The starting design was a helical minibinder of 84 residues that laid its third and fourth helices against a bacterial nucleotidyltransferase family protein. All structures and changes in binding described here were computed from predicted interfaces, not measured.

Target sequence: MDTIEDFEDFLFLLNKFKVRYLIIGGLAFIFHAKPRYTKDMDVWIDPEIGNIKNINRALAEFGSPYFISLPMQKDEILQLGVAPDRIDIFLRLSGVEFANAWENKIESAYGSVDTYWIDIDNLIKTKKGINSPRHQDDVQVLLKVKDRKA

Starting binder: SRRRRRRILRRAEELQRLLERGELESVRRKAKELLEELRRSGSDDEDERMVAVALADVIFAIETGDEEYAAFAIKHIINILAAQ

Predicted starting complex, target first:
């Protein structure tokens, strides 16, 4: 299975339907720290009703049966596919605000598709709230990356 | 089951026809009836869970005046159920 092609197709549709999103998690860690690949893509979206309608249109064209509920916008994670490829869509993340992260977004690419990435400061914040040795190791790596660039 | 799936599909197709005729209150009422039926059944069927989510979106869209999104959500329900 071509993981890059599936992620590119999904991100292309997010752009087509004008979804406001940020790539986060493991891919964003790789983007900032530059070590390895991952089999999953995590995407954080603006939970505004119009944006949720836009991503539901993108999901439908992607071939997903999943919809994000308009009336009950709680902390939801929508998982598309099963290993080796998984796309997780987050509505809310603890300790960070989408509006602030969106203002500080990094415009770059994934494969051949122009994309939007979470900035290193907000990425660190999302990982600090996770009680896991792996995530705390990631925080230390990101802090070193940030210090080298300062 | 296949019989249950076909029955739900026919009800979604009815919602589509009602919306095309502008019978918004009928769409809202019948969508709510179907949604409550699906929630009562407690089915573990993933397709039925997604149909329930989309029905809630239909109701919300009608109540907030977004007929275009309601039509989209009904079409999505039909697509889920028509898939084998």
């Amino acid at each position: 299975m071509d993981t890059i092609e599936d992620f590119e197709d999904f991100l292309f549709l997010l752009n087509k339907f004008k979804v406001r999103y940020l790539i986060i998690g493991g891919l964003a860690f790789i983007f900032h720290a530059k070590p390895r690949y991952t089999k999953d893509m995590d995407v954080w979206i603006d939970p505004e009703i119009g944006n949720i309608k836009n991503i539901n249109r993108a999901l439908a064209e992607f071939g997903s049966p999943y919809f994000i509920s308009l009336p009950m916008q709680k902390d939801e994670i929508l998982q598309l596919g099963v290993a080796p490829d998984r796309i997780d869509i987050f509505l809310r993340l603890s300790g960070v605000e989408f509006a602030n992260a969106w203002e500080n977004k990094i415009e770059s690419a994934y494969g051949s598709v122009d994309t939007y990435w979470i900035d290193i400061d907000n990425l660190i914040k999302t990982k600090k709230g996770i009680n896991s040795p792996r995530h705390q190791d990631d925080v230390q790596v990101l802090l070193k990356v940030k210090d080298r660039k300062a | 089951s296949r019989r249950r799936r076909r029955r739900i599909l026919r009800r979604a197709e009815e919602l589509q026809r009602l919306l095309e005729r502008g019978e918004l209150e009928s769409v809202r009422r019948k969508a709510k009836e179907l949604l409550e039926e699906l929630r009562r059944s407690g089915s573990d069927d993933e397709d039925e869970r997604m149909v329930a989510v989309a029905l809630a979106d239909v109701i919300f869209a009608i109540e907030t005046g977004d007929e275009e999104y309601a039509a989209f959500a009904i079409k999505h329900i039909i697509n889920i159920l028509a898939a084998q």

The site comprised a target helix and the loop following it. From binder helix 3, Glu46 and Met50 met target Tyr66, Val53, Ala54 and Asp57 gathered around target Phe67, and Phe60 rested on target Ile49, Leu70 and Pro71. Asp66, in the binder's connecting loop, formed a salt bridge with target Lys53. From helix 4, Tyr69 and Phe72 faced the target helix, while Ala73, His76 and Ile80 lay along target Phe67 and Pro65. Each variant was built on the best design so far, called the template.

## Variant 1: E25D, E46Q, M50A

Together, E25D, E46Q and M50A strengthened the modelled interaction, and this variant became the template. Binder Gln46 kept the hydrogen bond to target Tyr66 but gave up the glutamate's packing. Ala50 still reached target Pro65 and Tyr66, suggesting that a methyl group sufficed there. Position 25, on helix 2, had no lasting contact before or after. The contacts did not reveal which substitution helped.

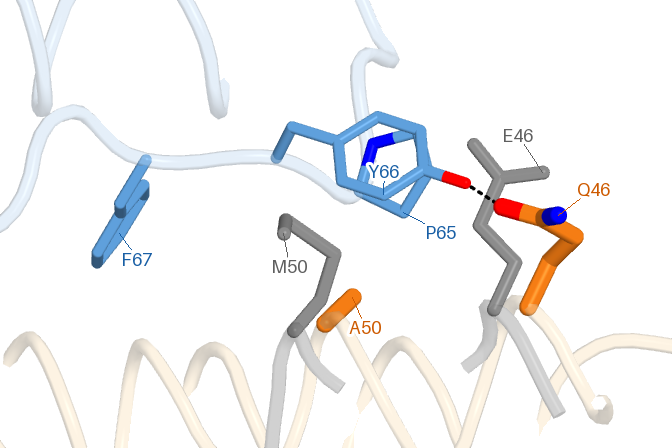
M50A and E46Q beside target Pro65, Tyr66 and Phe67, with old side chains gray, new ones orange and target residues blue. The close-ups each come from a single predicted structure, whose polar contacts are dashed; some don't hold up in repeat predictions, and the text doesn't count them.

## Variant 2: F72A

With F72A alone, the modelled interaction became far weaker. The binder's phenyl ring had spanned target Asn56, Arg57, Ala60 and Phe67, linking the helix and loop of the site. Without it the binder could not be placed reliably, probably because a methyl group could not cover that broad surface.

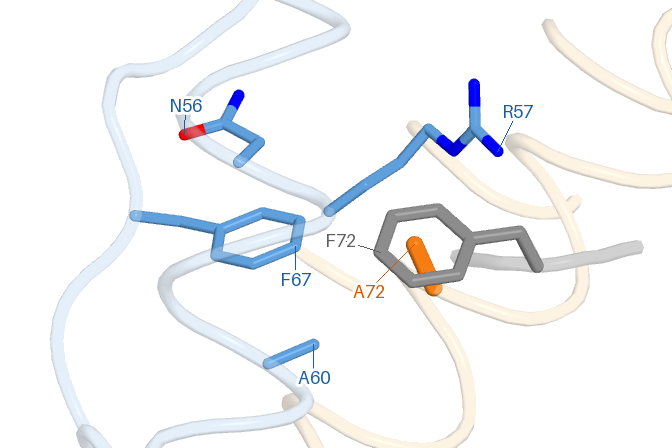
F72A with target Asn56, Arg57, Ala60 and Phe67.

## Variant 3: A50G, F60V, I80M

The combination of A50G, F60V and I80M was far inferior by the score. Binder Gly50 lost target Pro65 and only grazed Tyr66, while Met80 hardly reached the proline on which isoleucine had rested. Val60 still met target Leu70 and Pro71, though with a smaller side chain. Thinner packing at both ends of the interface was the likely cost.

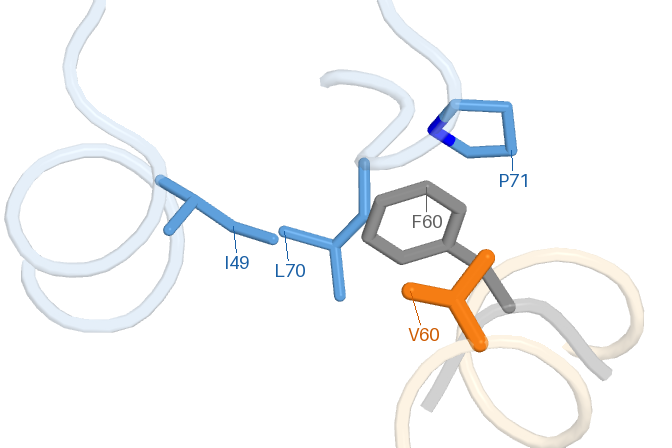
F60V with target Ile49, Leu70 and Pro71.

## Variant 4: R49K, N79R, I80V

R49K, N79R and I80V gave a variant superior by the score, and all three were carried forward. Binder Lys49 brushed target Tyr66, where arginine had made no stable contact. Val80 preserved the nonpolar contact with target Pro65, and position 79 stayed clear of the target. Such small differences did not readily explain the gain.

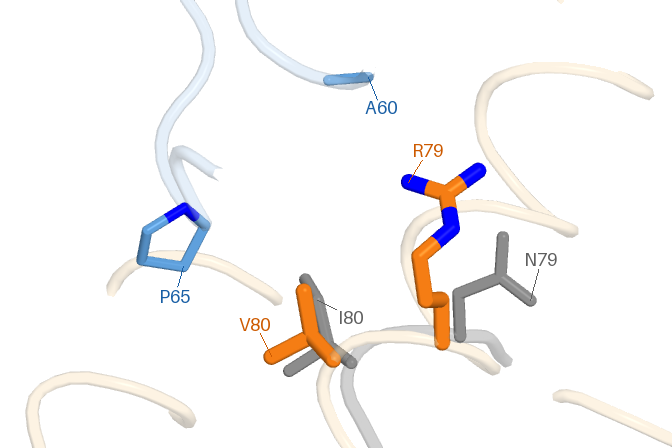
I80V and N79R with target Ala60 and Pro65.

## Variant 5: A50W, D57L, E68W

Introducing A50W, D57L and E68W made the modelled interaction much weaker. In the template, binder Asp57 hydrogen-bonded to target Asn56 and the Leu70 backbone; leucine lay against Phe67 and Leu70 but could make neither bond. Trp50 met target Pro65 and Tyr66, and Trp68 met target Arg57. Meanwhile, binder Ala54 and Tyr69 lost their packing on the target loop, so the added bulk may have disturbed the seating.

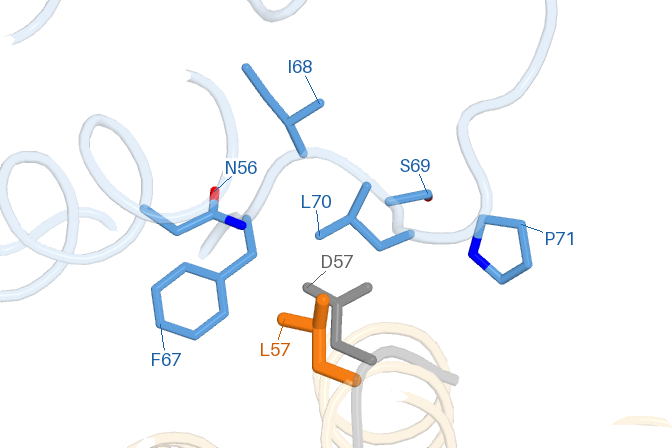
D57L with target Asn56 and the loop from Phe67 to Pro71.

## Variant 6: Q46F, F60Y, H76Q

Q46F, F60Y and H76Q proved inferior to the template by the score. Binder Phe46 replaced the hydrogen bonds to target Tyr66 with packing on Pro65 and Tyr66, while Tyr60 kept the phenylalanine's partners. Gln76 retained target Ala60 and Phe67 but left Pro65, bonding to the Ser64 backbone instead. The lost bonds to Pro65 and Tyr66 plausibly outweighed the new contacts.

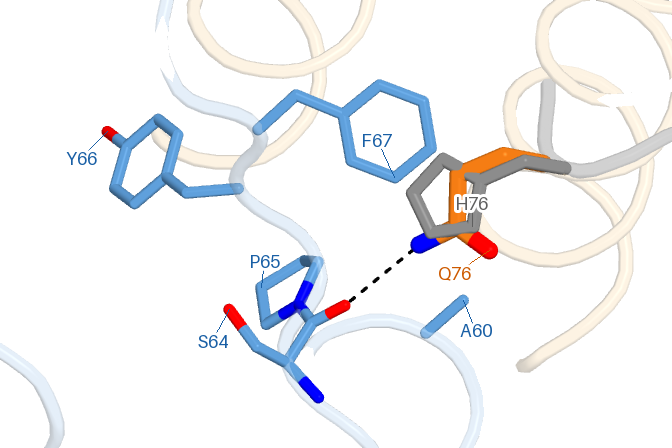
H76Q with target Ala60, Ser64, Pro65, Tyr66 and Phe67.

## Variant 7: A54L, D57E, F72Y

The modelled interaction weakened sharply with A54L, D57E and F72Y, and no dependable pose emerged. Each substitution enlarged an engaged binder residue: Ala54 and Phe72 had touched target Phe67, and Asp57 had bonded to target Asn56 and Leu70. Crowding or a misplaced carboxylate was possible, but the effects could not be separated.

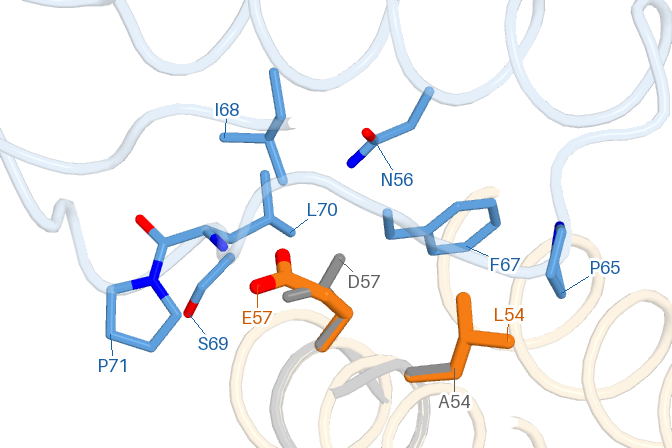
D57E and A54L, laid onto the earlier design's pose, near target Asn56, Pro65, Phe67 and Leu70.

## Variant 8: A50Y, F60E, E68H

A variant carrying A50Y, F60E and E68H was far inferior by the score, and its placement was uncertain. Binder Glu60 put a charge where a ring had covered nonpolar target Leu70 and Pro71, probably a poor exchange. Tyr50 also needed more room than alanine beside target Pro65 and Tyr66. The replaced Glu68 had only skimmed target Arg57.

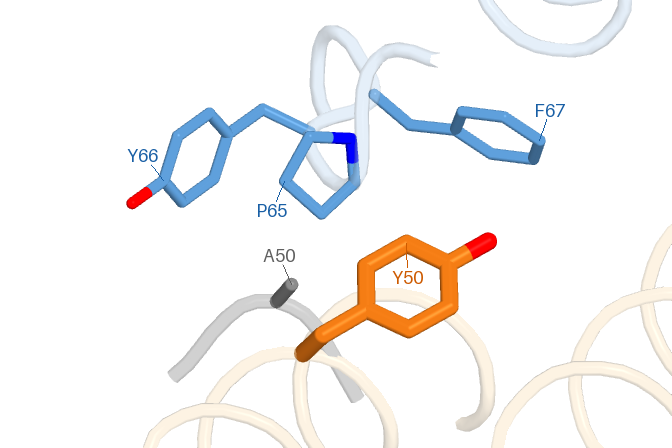
A50Y with target Pro65, Tyr66 and Phe67.

## Variant 9: A73H

On its own, A73H greatly weakened the modelled interaction. Binder Ala73 had lain just within reach of target Phe67, and with histidine there no convincing pose was found. A polar imidazole was presumably too large, or too costly to bury, beside that phenyl ring.

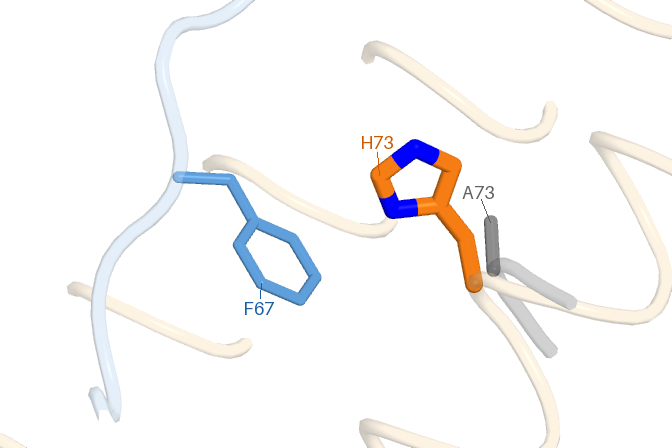
A73H with target Phe67.

## Variant 10: A54G, D66Y, R79F

By the score, A54G, D66Y and R79F made a much inferior design, with no trustworthy pose. D66Y removed the binder carboxylate that paired with target Lys53, and A54G removed a methyl group from against target Phe67. Binder Arg79 had had no regular partner. Losing the salt bridge may have mattered, as may placing flexible glycine in a helix.

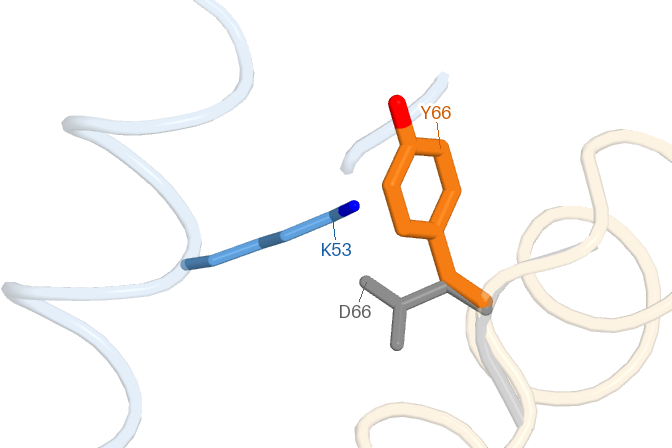
D66Y, laid onto the earlier design's pose, with target Lys53.

## Variant 11: A50L, A54G, E68D

With A50L, A54G and E68D, the modelled interaction got weaker. Binder Leu50 kept target Pro65 and Tyr66, Gly54 scarcely reached target Phe67, and position 68 remained marginal to target Arg57. Elsewhere, binder Gln46 and Asp57 lost hydrogen bonds to target Tyr66 and Asn56, and His76 left target Ala60, suggesting a shifted fit. A pose survived, however, so Gly54 alone was unlikely to explain its loss in variant 10.

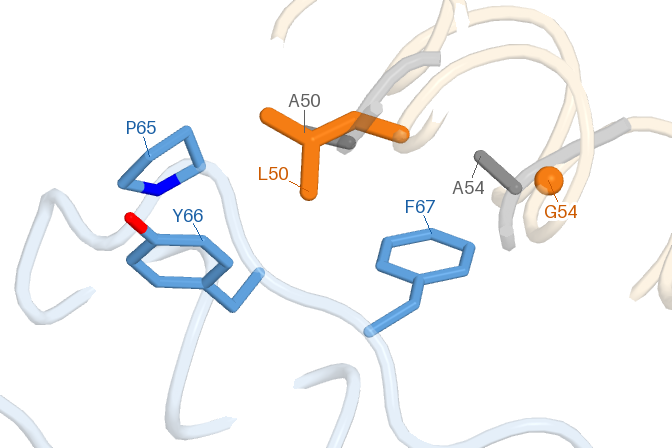
A50L and A54G with target Pro65, Tyr66 and Phe67.

## Variant 12: D57F, R79Y, V80A

D57F, R79Y and V80A left the modelled interaction far weaker. Binder Phe57 spread across target Ile52, Lys53, Phe67, Ser69 and Leu70 but forfeited the aspartate's hydrogen bonds. Tyr79 bonded to the target Gly63 backbone, and binder Tyr69 switched its bond from target Asn56 to the Lys53 backbone. Ala80 and Ala50 drew away from target Pro65, and Phe60 from target Pro71, as though the central ring had lifted both ends.

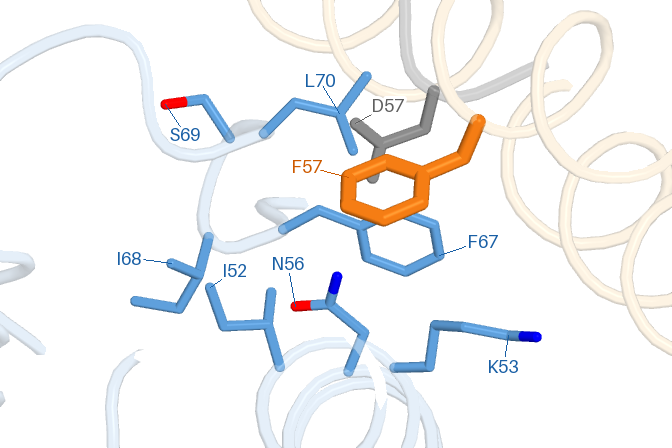
D57F with target Ile52, Lys53, Asn56 and the loop from Phe67 to Leu70.

## Variant 13: A54S, A56K, A73V

A54S, A56K and A73V made the modelled interaction stronger and entered the template. Binder Val73 settled against target Phe67, whereas Ser54 eased off it and Val53 lost it. Lys56 found no lasting partner, Lys49 gained packing on target Tyr66, and Asp57 lost its bond to target Asn56. A modest nonpolar side chain at 73 may have fitted where histidine could not, although its contribution was not isolated.

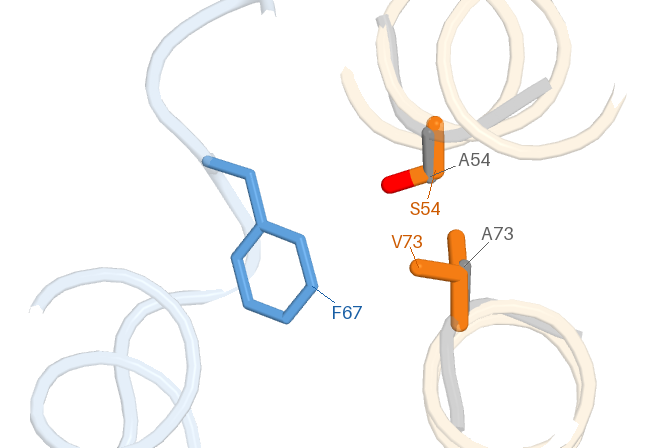
A54S and A73V with target Phe67.

## Variant 14: D57N

The single substitution D57N was superior by the score and was kept. Binder Asp57 had leaned on target Leu70 and bonded to its backbone; Asn57 instead hydrogen-bonded to target Asn56 and the Ile68 backbone. Binder His76 also gained a bond to the target Ser64 backbone. An amide can both donate and accept hydrogen bonds and is cheaper to bury than a carboxylate, which probably suited this spot.

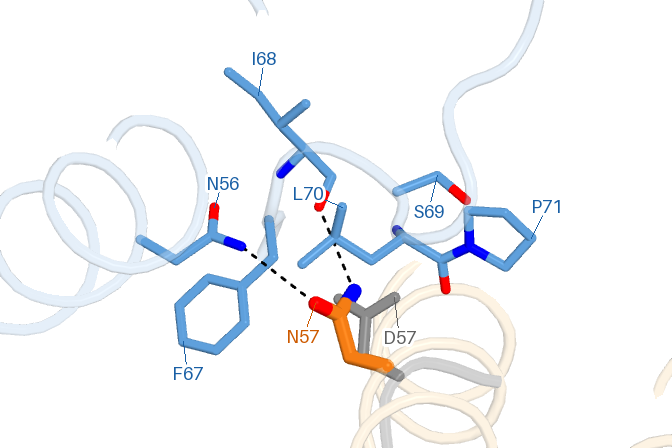
D57N with target Asn56 and the loop from Phe67 to Pro71.

## Variant 15: K49R, A50R, Y69F

A much weaker modelled interaction followed K49R, A50R and Y69F. Binder Phe69 lay against target Lys53, Asn56 and Leu70 but lacked the hydroxyl that had bonded to Asn56, and Asn57 traded its own Asn56 bond for one to the Leu70 backbone. Neither arginine maintained packing on target Tyr66. Binder Gln46 and His76 also lost bonds to the target loop, so the damage appeared widely distributed.

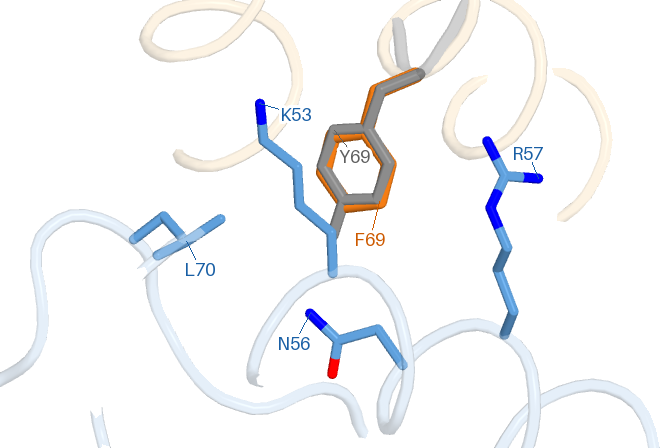
Y69F with target Lys53, Asn56, Arg57 and Leu70.

## Variant 16: S54I

S54I left the modelled interaction essentially unchanged, and the template kept serine. Binder Ile54 made fuller contact with target Phe67, but Gln46 lost its hydrogen bonds to target Tyr66 and His76 its bond to the target Pro65 backbone. Better packing and poorer hydrogen bonding may have cancelled.

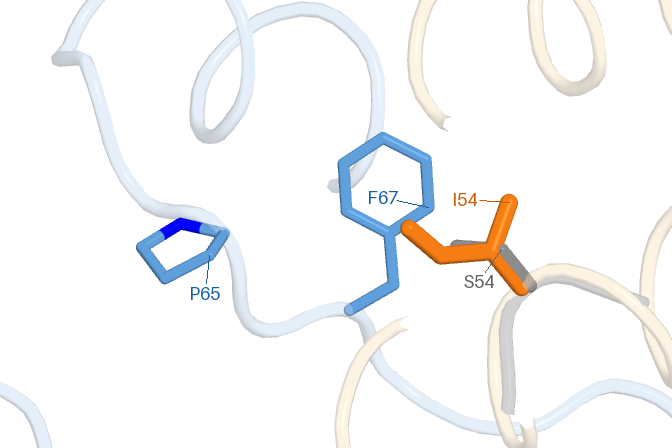
S54I with target Pro65 and Phe67.

## Variant 17: D47F, F60I, Y69D

Combining D47F, F60I and Y69D produced a design inferior by the score. Binder Phe47 gained packing on target Pro65, but Ile60 no longer reached target Ile49. Asp69 stayed against target Lys53 and formed a salt bridge with target Arg57, while positions 69 and 57 of the binder both lost their bonds to target Asn56. The new contacts apparently did not repay those losses.

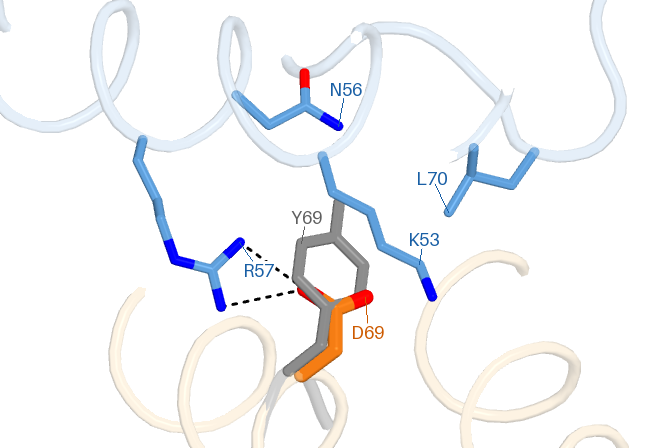
Y69D with target Lys53, Asn56, Arg57 and Leu70.

## What the predictions favored

The best design was variant 14, far superior to the start by the score and with a confidently predicted interface. It carried E25D, E46Q, R49K, M50A, A54S, A56K, D57N, A73V, N79R and I80V.

Final binder: SRRRRRRILRRAEELQRLLERGELDSVRRKAKELLEELRRSGSDDQDEKAVAVSLKNVIFAIETGDEEYAAFVIKHIIRVLAAQ

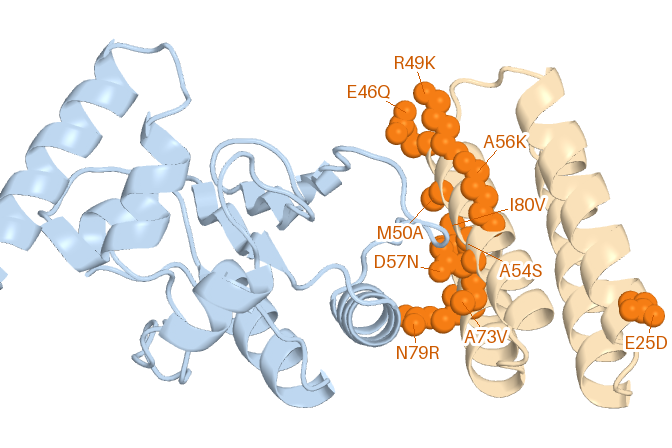
The whole final complex, with the target pale blue, the binder pale orange and side chains that differ from the start as orange spheres.

The predictions favored a nonpolar collar around target Phe67, formed by binder Val53, Phe72 and Val73 and completed by the His76 ring. Single substitutions gave the clearest preferences: a large ring over alanine at binder position 72, no histidine at 73, and a neutral amide over an acid at 57. Position 54 accepted either serine or isoleucine.

Combined substitutions supported the remaining preferences less directly. The better designs had compact Ala50 and Val80 on target Pro65, Lys49 against target Tyr66, and Phe60 across target Ile49, Leu70 and Pro71. They also kept polar links from Gln46 to target Tyr66, Asp66 to target Lys53, Tyr69 to target Asn56, and His76 to the target loop's backbone. The predictions disfavored variants with bulky residues at binder position 50, hydrophobic ones at 57 or glycine in helix 3, and extra packing generally did not pay when it came at the cost of several hydrogen bonds.